# Reading a minibinder interface on a Penicillium DUF7587 protein

A tryptophan sits in the loop at the far end of our target, a DUF7587 domain-containing protein from Penicillium, and several side chains of a 63-residue minibinder gather around it. The rest of the site is largely helical, mixing leucines and aromatic rings with charged residues.

Target sequence: MDLFDLATYEIPATLYRVQYAESVTKYDYDGGLEAQDHSTIYDEGEGLDNFINAVERHLSWDSENTIFISLFSDKTCAEDWMLERHLRFRSTDCALLEIDMTELLGFYVFHAQEIVDMFSLSIPEEAYSTIADEYLVVHHIPPSSIMSSQNVYDIEYGESSWASLGLSWQL

Starting binder: MTELEQDAKETLIILNRSGLPADEQIERAQEMMDEYPAYTDAEASEIADLAKEKVRKLDEAAQ

This is the structural model for those sequences.
Amino acid sequence: MDLFDLATYEIPATLYRVQYAESVTKYDYDGGLEAQDHSTIYDEGEGLDNFINAVERHLSWDSENTIFISLFSDKTCAEDWMLERHLRFRSTDCALLEIDMTELLGFYVFHAQEIVDMFSLSIPEEAYSTIADEYLVVHHIPPSSIMSSQNVYDIEYGESSWASLGLSWQL
Amino acid sequence: MTELEQDAKETLIILNRSGLPADEQIERAQEMMDEYPAYTDAEASEIADLAKEKVRKLDEAAQ
């Protein structure tokens, strides 16, 4: 089994990334998203084992130099994460990025749940709640695939019970 | 909108999306703000009180 056999073919057309000032993945409008480690390649020899260990460390939030950029398929969950990050830690520059995965043809994308299941990875209990919706991209995401940026102040009540009841935050 | 009013709005959005009954949302608002290290006790109380008031208004309007 080689590294390419681990990639998923069932990729949602849209995935979401939450960025904030402290994110180890860096975002630049002209450069896109760059993983903390945008150069390490696990493509030969014991590369598969090293790749699997890197996934485990990334999903355990204990990697000091991850090659992965996490993306999420559930927009509401991503919004809630951004709100909690902003509210709980007062993180600045919080933004929800919408990623058009059809612009990433030729990239290898990994479904975190599938990797965890295939190799019986040991990850924190808290991480099990998110890996079903978590996808990993290696190294970078080009700016052409980043469709929109929504900051924390732009999040609305969906179809707000406020609107249906004629209420507003100002009242 | 003040920063504390914005913080209360964000708290309310999270609570509204939780699906919890109004009484449980009110309790959860205080629990959330008590857990967050970035806030003084005074800030946490003010944010929680603002969010609770909006939960109560929504609940009354739904009656």

The tryptophan is target W169, approached by helices 1 and 3 of the binder. Helix 1 also lies along the target helix bearing E79, D80, L83, H86 and L87, while a binder loop meets target L87, R88 and R90.

Each candidate makes a substitution in the binder and is compared with the baseline, the best design so far. All structures and binding effects here come from computation rather than measurement.

## Candidate 1: E43Q

The E43Q variant looks, in prediction, like a far worse binder than the baseline. Binder E43, on helix 3, forms a salt bridge with target R90. Glutamine has nearly the same shape but no charge, and the variant cannot be placed reliably on the target. Charge pairing probably helps hold this starting arrangement together, and E43 stays.

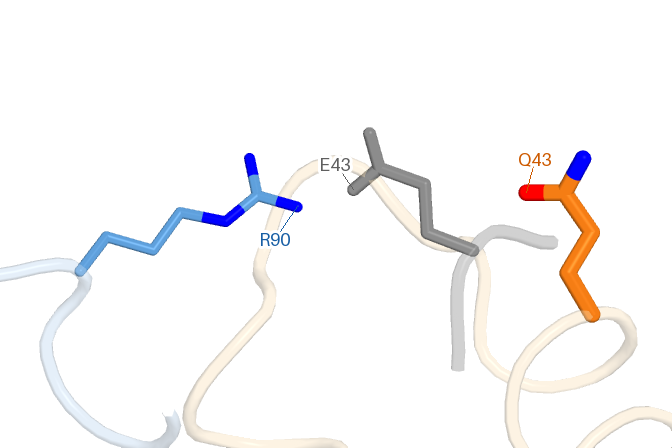
E43Q beside target R90, with the variant laid onto the earlier pose, the old side chain in gray, the new in orange and the target in blue. Dashes in these pictures mark polar contacts in a single prediction; a bond that most other predictions lack is treated as absent in the text.

## Candidate 2: Y36D

After Y36D, the binder is predicted to hold the target far more loosely than the baseline does. Y36, in the binder loop, rests against target L87 and R88; with aspartate there, no dependable binding arrangement emerges. A short, charged side chain is presumably poor cover for a leucine, even with an arginine nearby. We keep Y36.

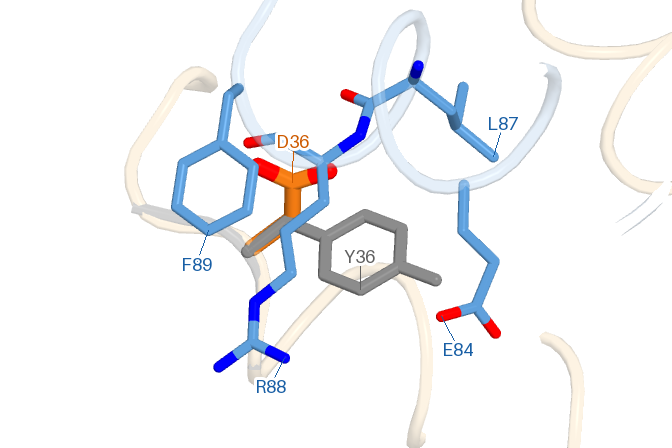
Y36D laid onto the earlier pose, with target E84, L87, R88 and F89.

## Candidate 3: Q6S

The computed affinity of the Q6S variant comes out behind that of the baseline. Q6, on binder helix 1, lies against target Y153, and the serine variant's placement is uncertain. Glutamine can lay its methylenes and flat amide along an aromatic ring, which serine may be too short to reach. Q6 remains.

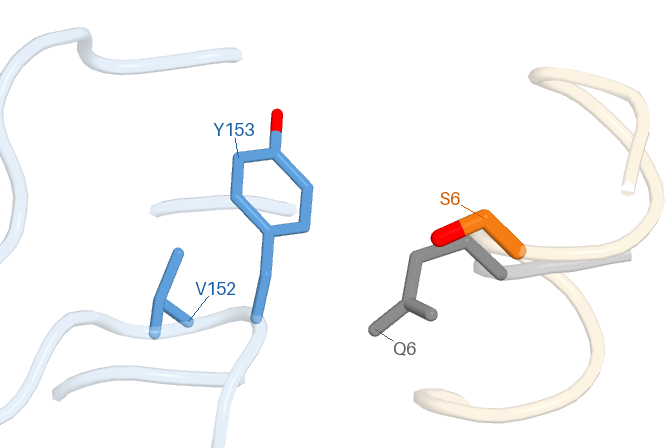
Q6S with target V152 and Y153.

## Candidate 4: I14Y

The I14Y variant shows much poorer predicted binding. Binder I14, on helix 1, makes a nonpolar contact with target L83, whereas the tyrosine variant yields no trustworthy complex. One plausible reading is that the space between these helices accepts a compact aliphatic group but cannot fit a long, rigid ring. The baseline is unchanged.

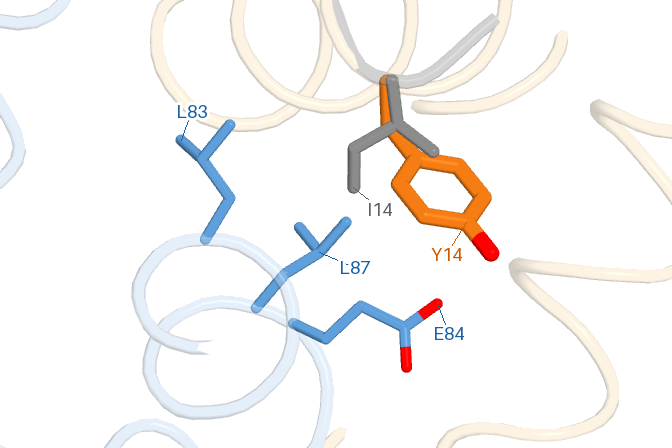
I14Y laid onto the earlier pose, with target L83, E84 and L87.

## Candidate 5: K54G

For K54G, the prediction is that binding improves greatly. K54, on binder helix 3, lies against target W169 and hydrogen-bonds to its backbone. Glycine gives up both contacts and only grazes target L167, but the whole binder shifts. Binder M1 now meets target L171, and binder E5 settles against target W169 while hydrogen-bonding to the backbone of Q170.

The salt bridge from binder E43 to target R90 is lost, so this pose apparently manages without it. Since glycine offers almost no contact itself, we infer that removing the lysine permits a better overall fit. K54G enters the baseline.

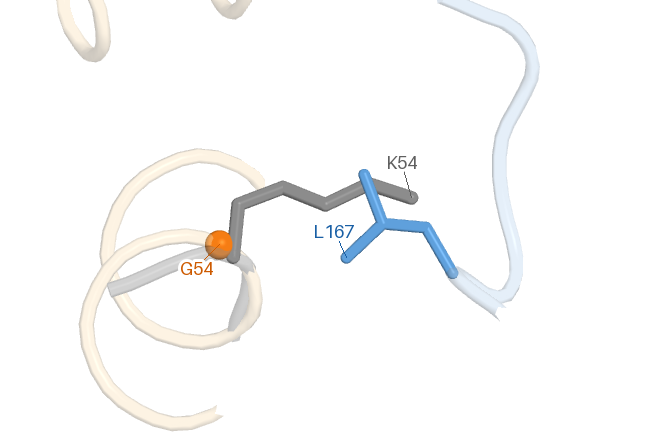
K54G near target L167, with the old binder laid onto the new pose.

## Candidate 6: R17N

With R17N in place, modelled binding is weaker than for the baseline. R17, on binder helix 1, forms salt bridges with target E79 and D80, leans on T76 and E79, and hydrogen-bonds to the T76 backbone. Asparagine still touches target T76 and hydrogen-bonds to D80, but both salt bridges go, as does the bond from binder E5 to target Q170. A neutral amide seems an incomplete match for this acidic patch, so R17 stays.

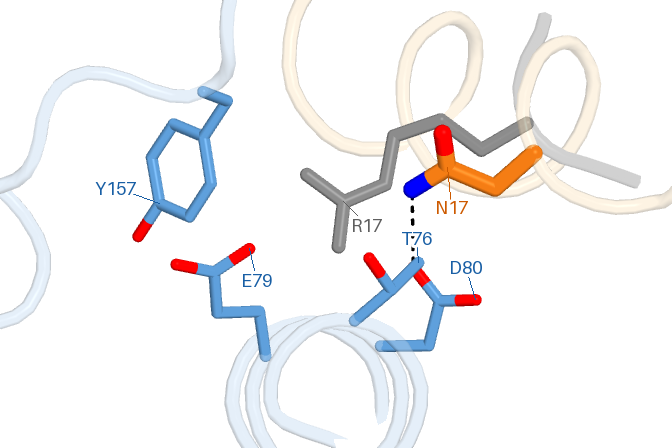
R17N with target T76, E79, D80 and Y157.

## Candidate 7: R17T

The R17T variant is modelled as a far worse binder than the baseline. In place of the arginine's network, threonine offers just a hydrogen bond to target D80. Target R90 changes partners too, losing its salt bridge to binder D7 and regaining the one to binder E43. As with asparagine, the likely problem is lost reach and positive charge. We retain the arginine.

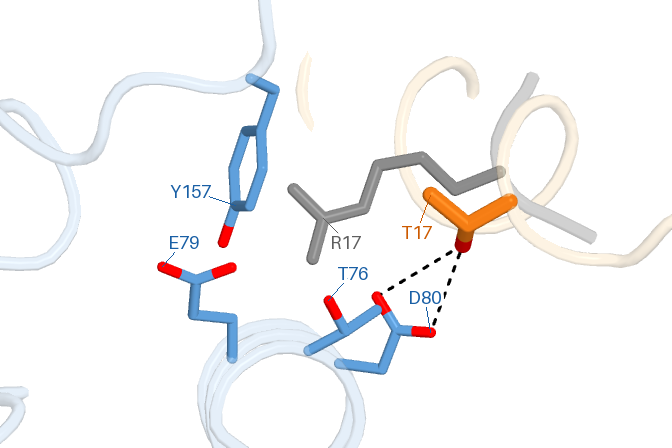
R17T with target T76, E79, D80 and Y157.

## Candidate 8: Y39Q

After Y39Q, the binder is expected to grip the target much more loosely than the baseline does. Y39, in the binder loop, contacts target L87 and R90 and hydrogen-bonds to the L87 backbone. The glutamine variant has no well-defined placement. Glutamine can also donate hydrogen bonds, which suggests that tyrosine's broad ring, or the way it positions its hydroxyl, matters here. Y39 is kept.

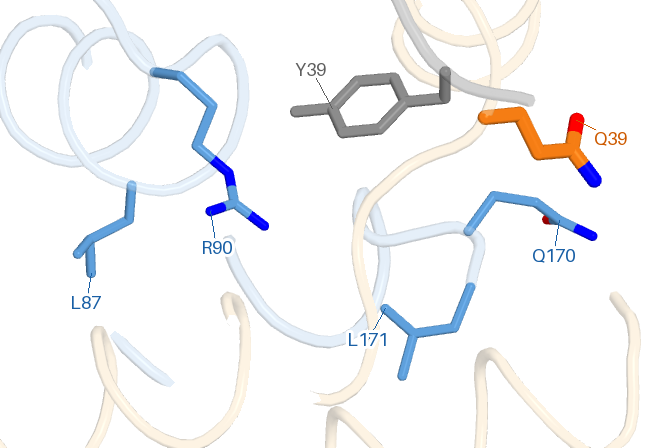
Y39Q with target L87, R90, Q170 and L171.

## Candidate 9: I14L

Set against the baseline, the predicted affinity of the I14L variant comes out ahead. Isoleucine at this helix 1 position touches target L83 and E84; leucine keeps both and adds D80. Moving the branch one carbon outward may fit the surface better without the bulk of tyrosine, and leucine is generally more at home in a helix than isoleucine. I14L is carried forward with K54G.

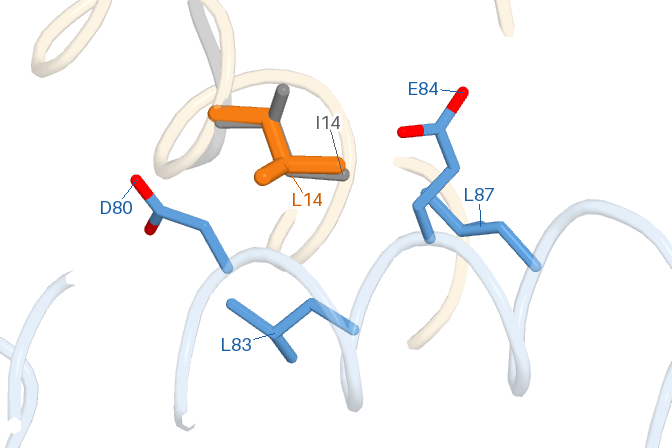
I14L with target D80, L83, E84 and L87.

## Candidate 10: N16Q

The N16Q variant shows poorer computed binding. N16, on binder helix 1, rests on target W162, while the longer glutamine meets Y157 instead. Binder R17 gains contact with target T76 and E79, but binder E5 loses target Q170 and binder I13 loses target E159. The extra methylene may disturb how the helix sits along its length. N16 stays.

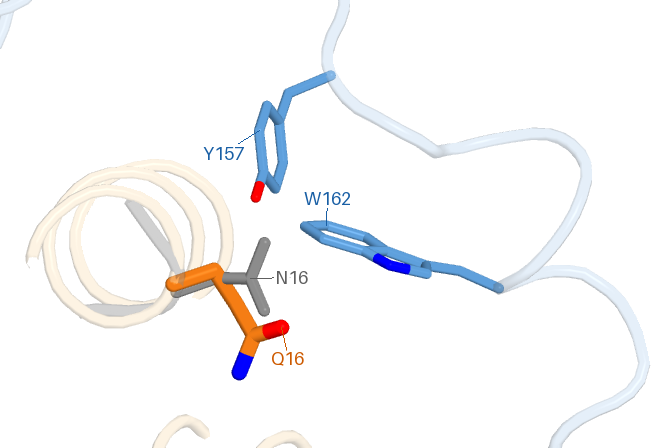
N16Q with target Y157 and W162.

## Candidate 11: E5L

For E5L, binding is predicted to worsen sharply. E5, early in binder helix 1, lies against target W169 and Q170 and hydrogen-bonds to the Q170 backbone. With leucine, no convincing complex is found. Although leucine might seem a natural partner for tryptophan, its side chain cannot hydrogen-bond, and this stretch of target loop may need a polar partner. E5 remains.

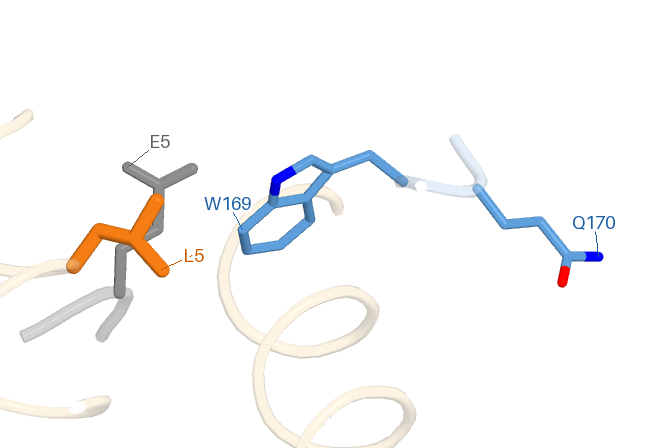
E5L with target W169 and Q170.

## Candidate 12: R17T

With R17T in place on the present baseline, predicted binding is weaker. Binder R17 again surrenders its salt bridges to target E79 and D80 and its bond to the T76 backbone, leaving threonine hydrogen-bonded to D80. Binder E5 also loses target Q170, and binder D7 its bridge to target R90. Seeing the same direction in two backgrounds strengthens the case for a long, positive side chain, and R17 stays.

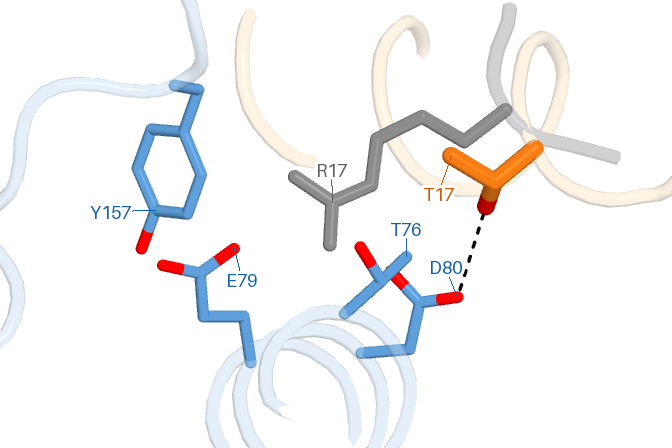
R17T among target T76, E79, D80 and Y157.

## Candidate 13: A38L

The A38L variant looks like a better binder than the baseline in the prediction. A38, in the binder loop, touches only target R90. Leucine reaches F89 as well, and its backbone hydrogen-bonds to R90. Covering the phenylalanine with a larger nonpolar group is a reasonable explanation.

Other contacts move too. Binder R17 trades its backbone partner from target T76 to Y157, binder D7 loses its bridge to target R90, and binder L14 leaves target E84. A38L joins the baseline.

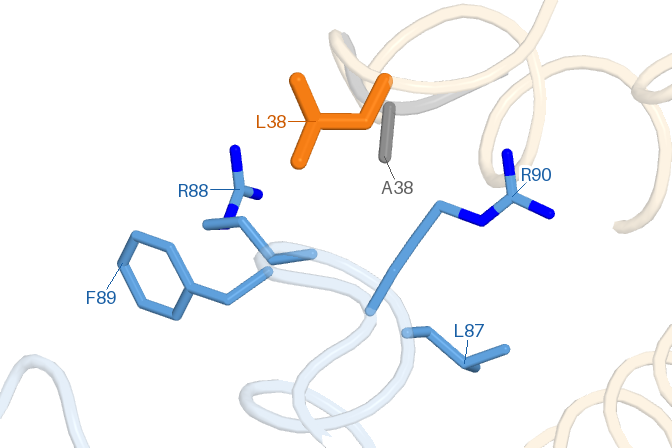
A38L with target L87, R88, F89 and R90.

## Candidate 14: E10F

After E10F, the binder is predicted to hold on about as tightly as the baseline does. E10, on binder helix 1, contacts target L83, H86 and L87 and hydrogen-bonds to H86. Phenylalanine keeps L83 and H86 and reaches target V152 and Y153, giving up L87 and the hydrogen bond. Binder D7 now bonds to target H86, while binder E5 and Y39 lose their bonds to the target backbone. Gains and losses appear to cancel, and we keep E10.

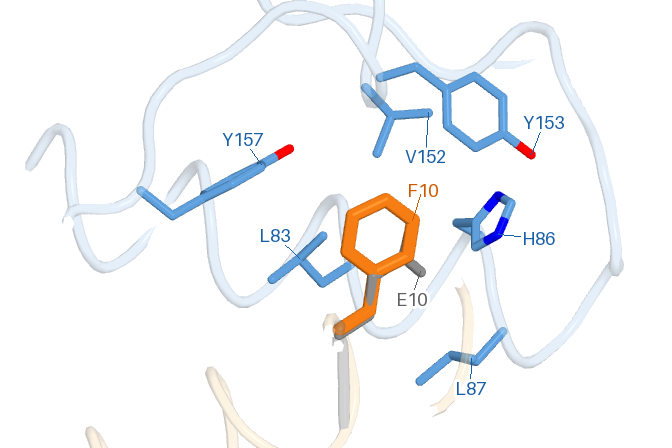
E10F with target L83, H86, L87, V152, Y153 and Y157.

## Candidate 15: Y36M

The modelled affinity of the Y36M variant comes out even with the baseline. Methionine covers the same target residues as the loop tyrosine, E84, L87 and R88, and binder P37 gains a contact with R88. Taken with Y36D, this suggests that position 36 needs a sizeable, mostly nonpolar side chain, with the ring optional. The baseline retains Y36.

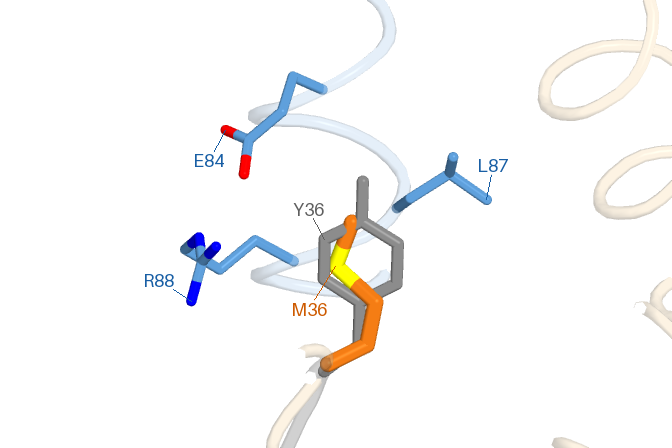
Y36M with target E84, L87 and R88.

## Candidate 16: K9F

The K9F variant shows far poorer predicted binding. K9, on binder helix 1, lies against target E159, W169 and L171 and forms a salt bridge with E159. Phenylalanine instead meets target Y157, W162 and W169, while binder M1 loses target L171 and binder E5 loses target Q170. The aromatic contacts apparently cannot repay the lost charge pair and the disruption along the target's terminal loop. K9 stays.

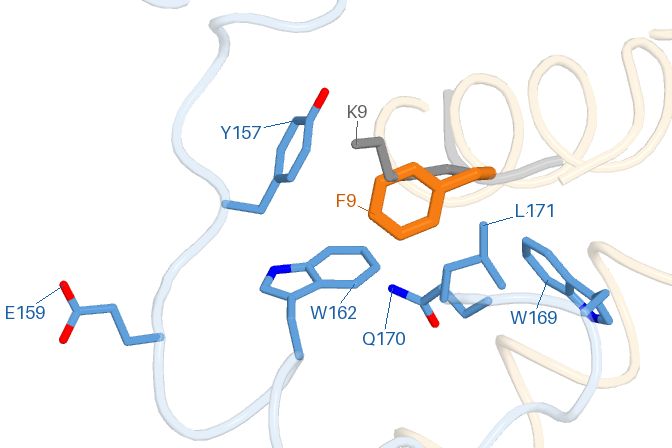
K9F with target Y157, E159, W162, W169, Q170 and L171.

## The design with I14L/A38L/K54G

The best design of the series carries I14L/A38L/K54G. It is predicted to bind far better than the starting binder, and its interface is modelled with confidence.

Final binder: MTELEQDAKETLILLNRSGLPADEQIERAQEMMDEYPLYTDAEASEIADLAKEGVRKLDEAAQ

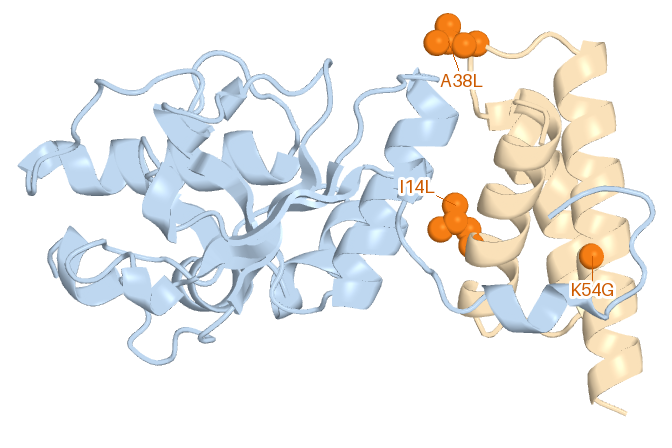
The whole final complex, with the target in pale blue, the binder in pale orange and the side chains that differ from the start as orange spheres.

## What this target wants from a binder

On binder helix 1, the predictions favor long, positive side chains facing the target's acids: K9 for target E159, and R17 for target E79 and D80. Binder position 14 does best with leucine against target L83. Binder E5, Q6 and N16 are preferred to the replacements tried, meeting target Q170, Y153 and W162 respectively, while position 10 accepts glutamate or phenylalanine.

In the binder loop, the predictions favor substantial side chains over target L87 through R90: tyrosine or methionine at 36, leucine at 38 and tyrosine at 39. On helix 3 they favor glycine at 54, which seems to let the binder settle around target W169, and glutamate at 43 opposite target R90, although that position is varied only in the starting design.

The predictions argue against short neutral residues at binder positions 6 and 17, aspartate at 36, glutamine at 16, 39 or 43, and lysine at 54. They also discourage adding hydrophobic bulk indiscriminately: leucine at 5, phenylalanine at 9 and tyrosine at 14 all have nonpolar target residues within reach, yet each is expected to weaken binding greatly.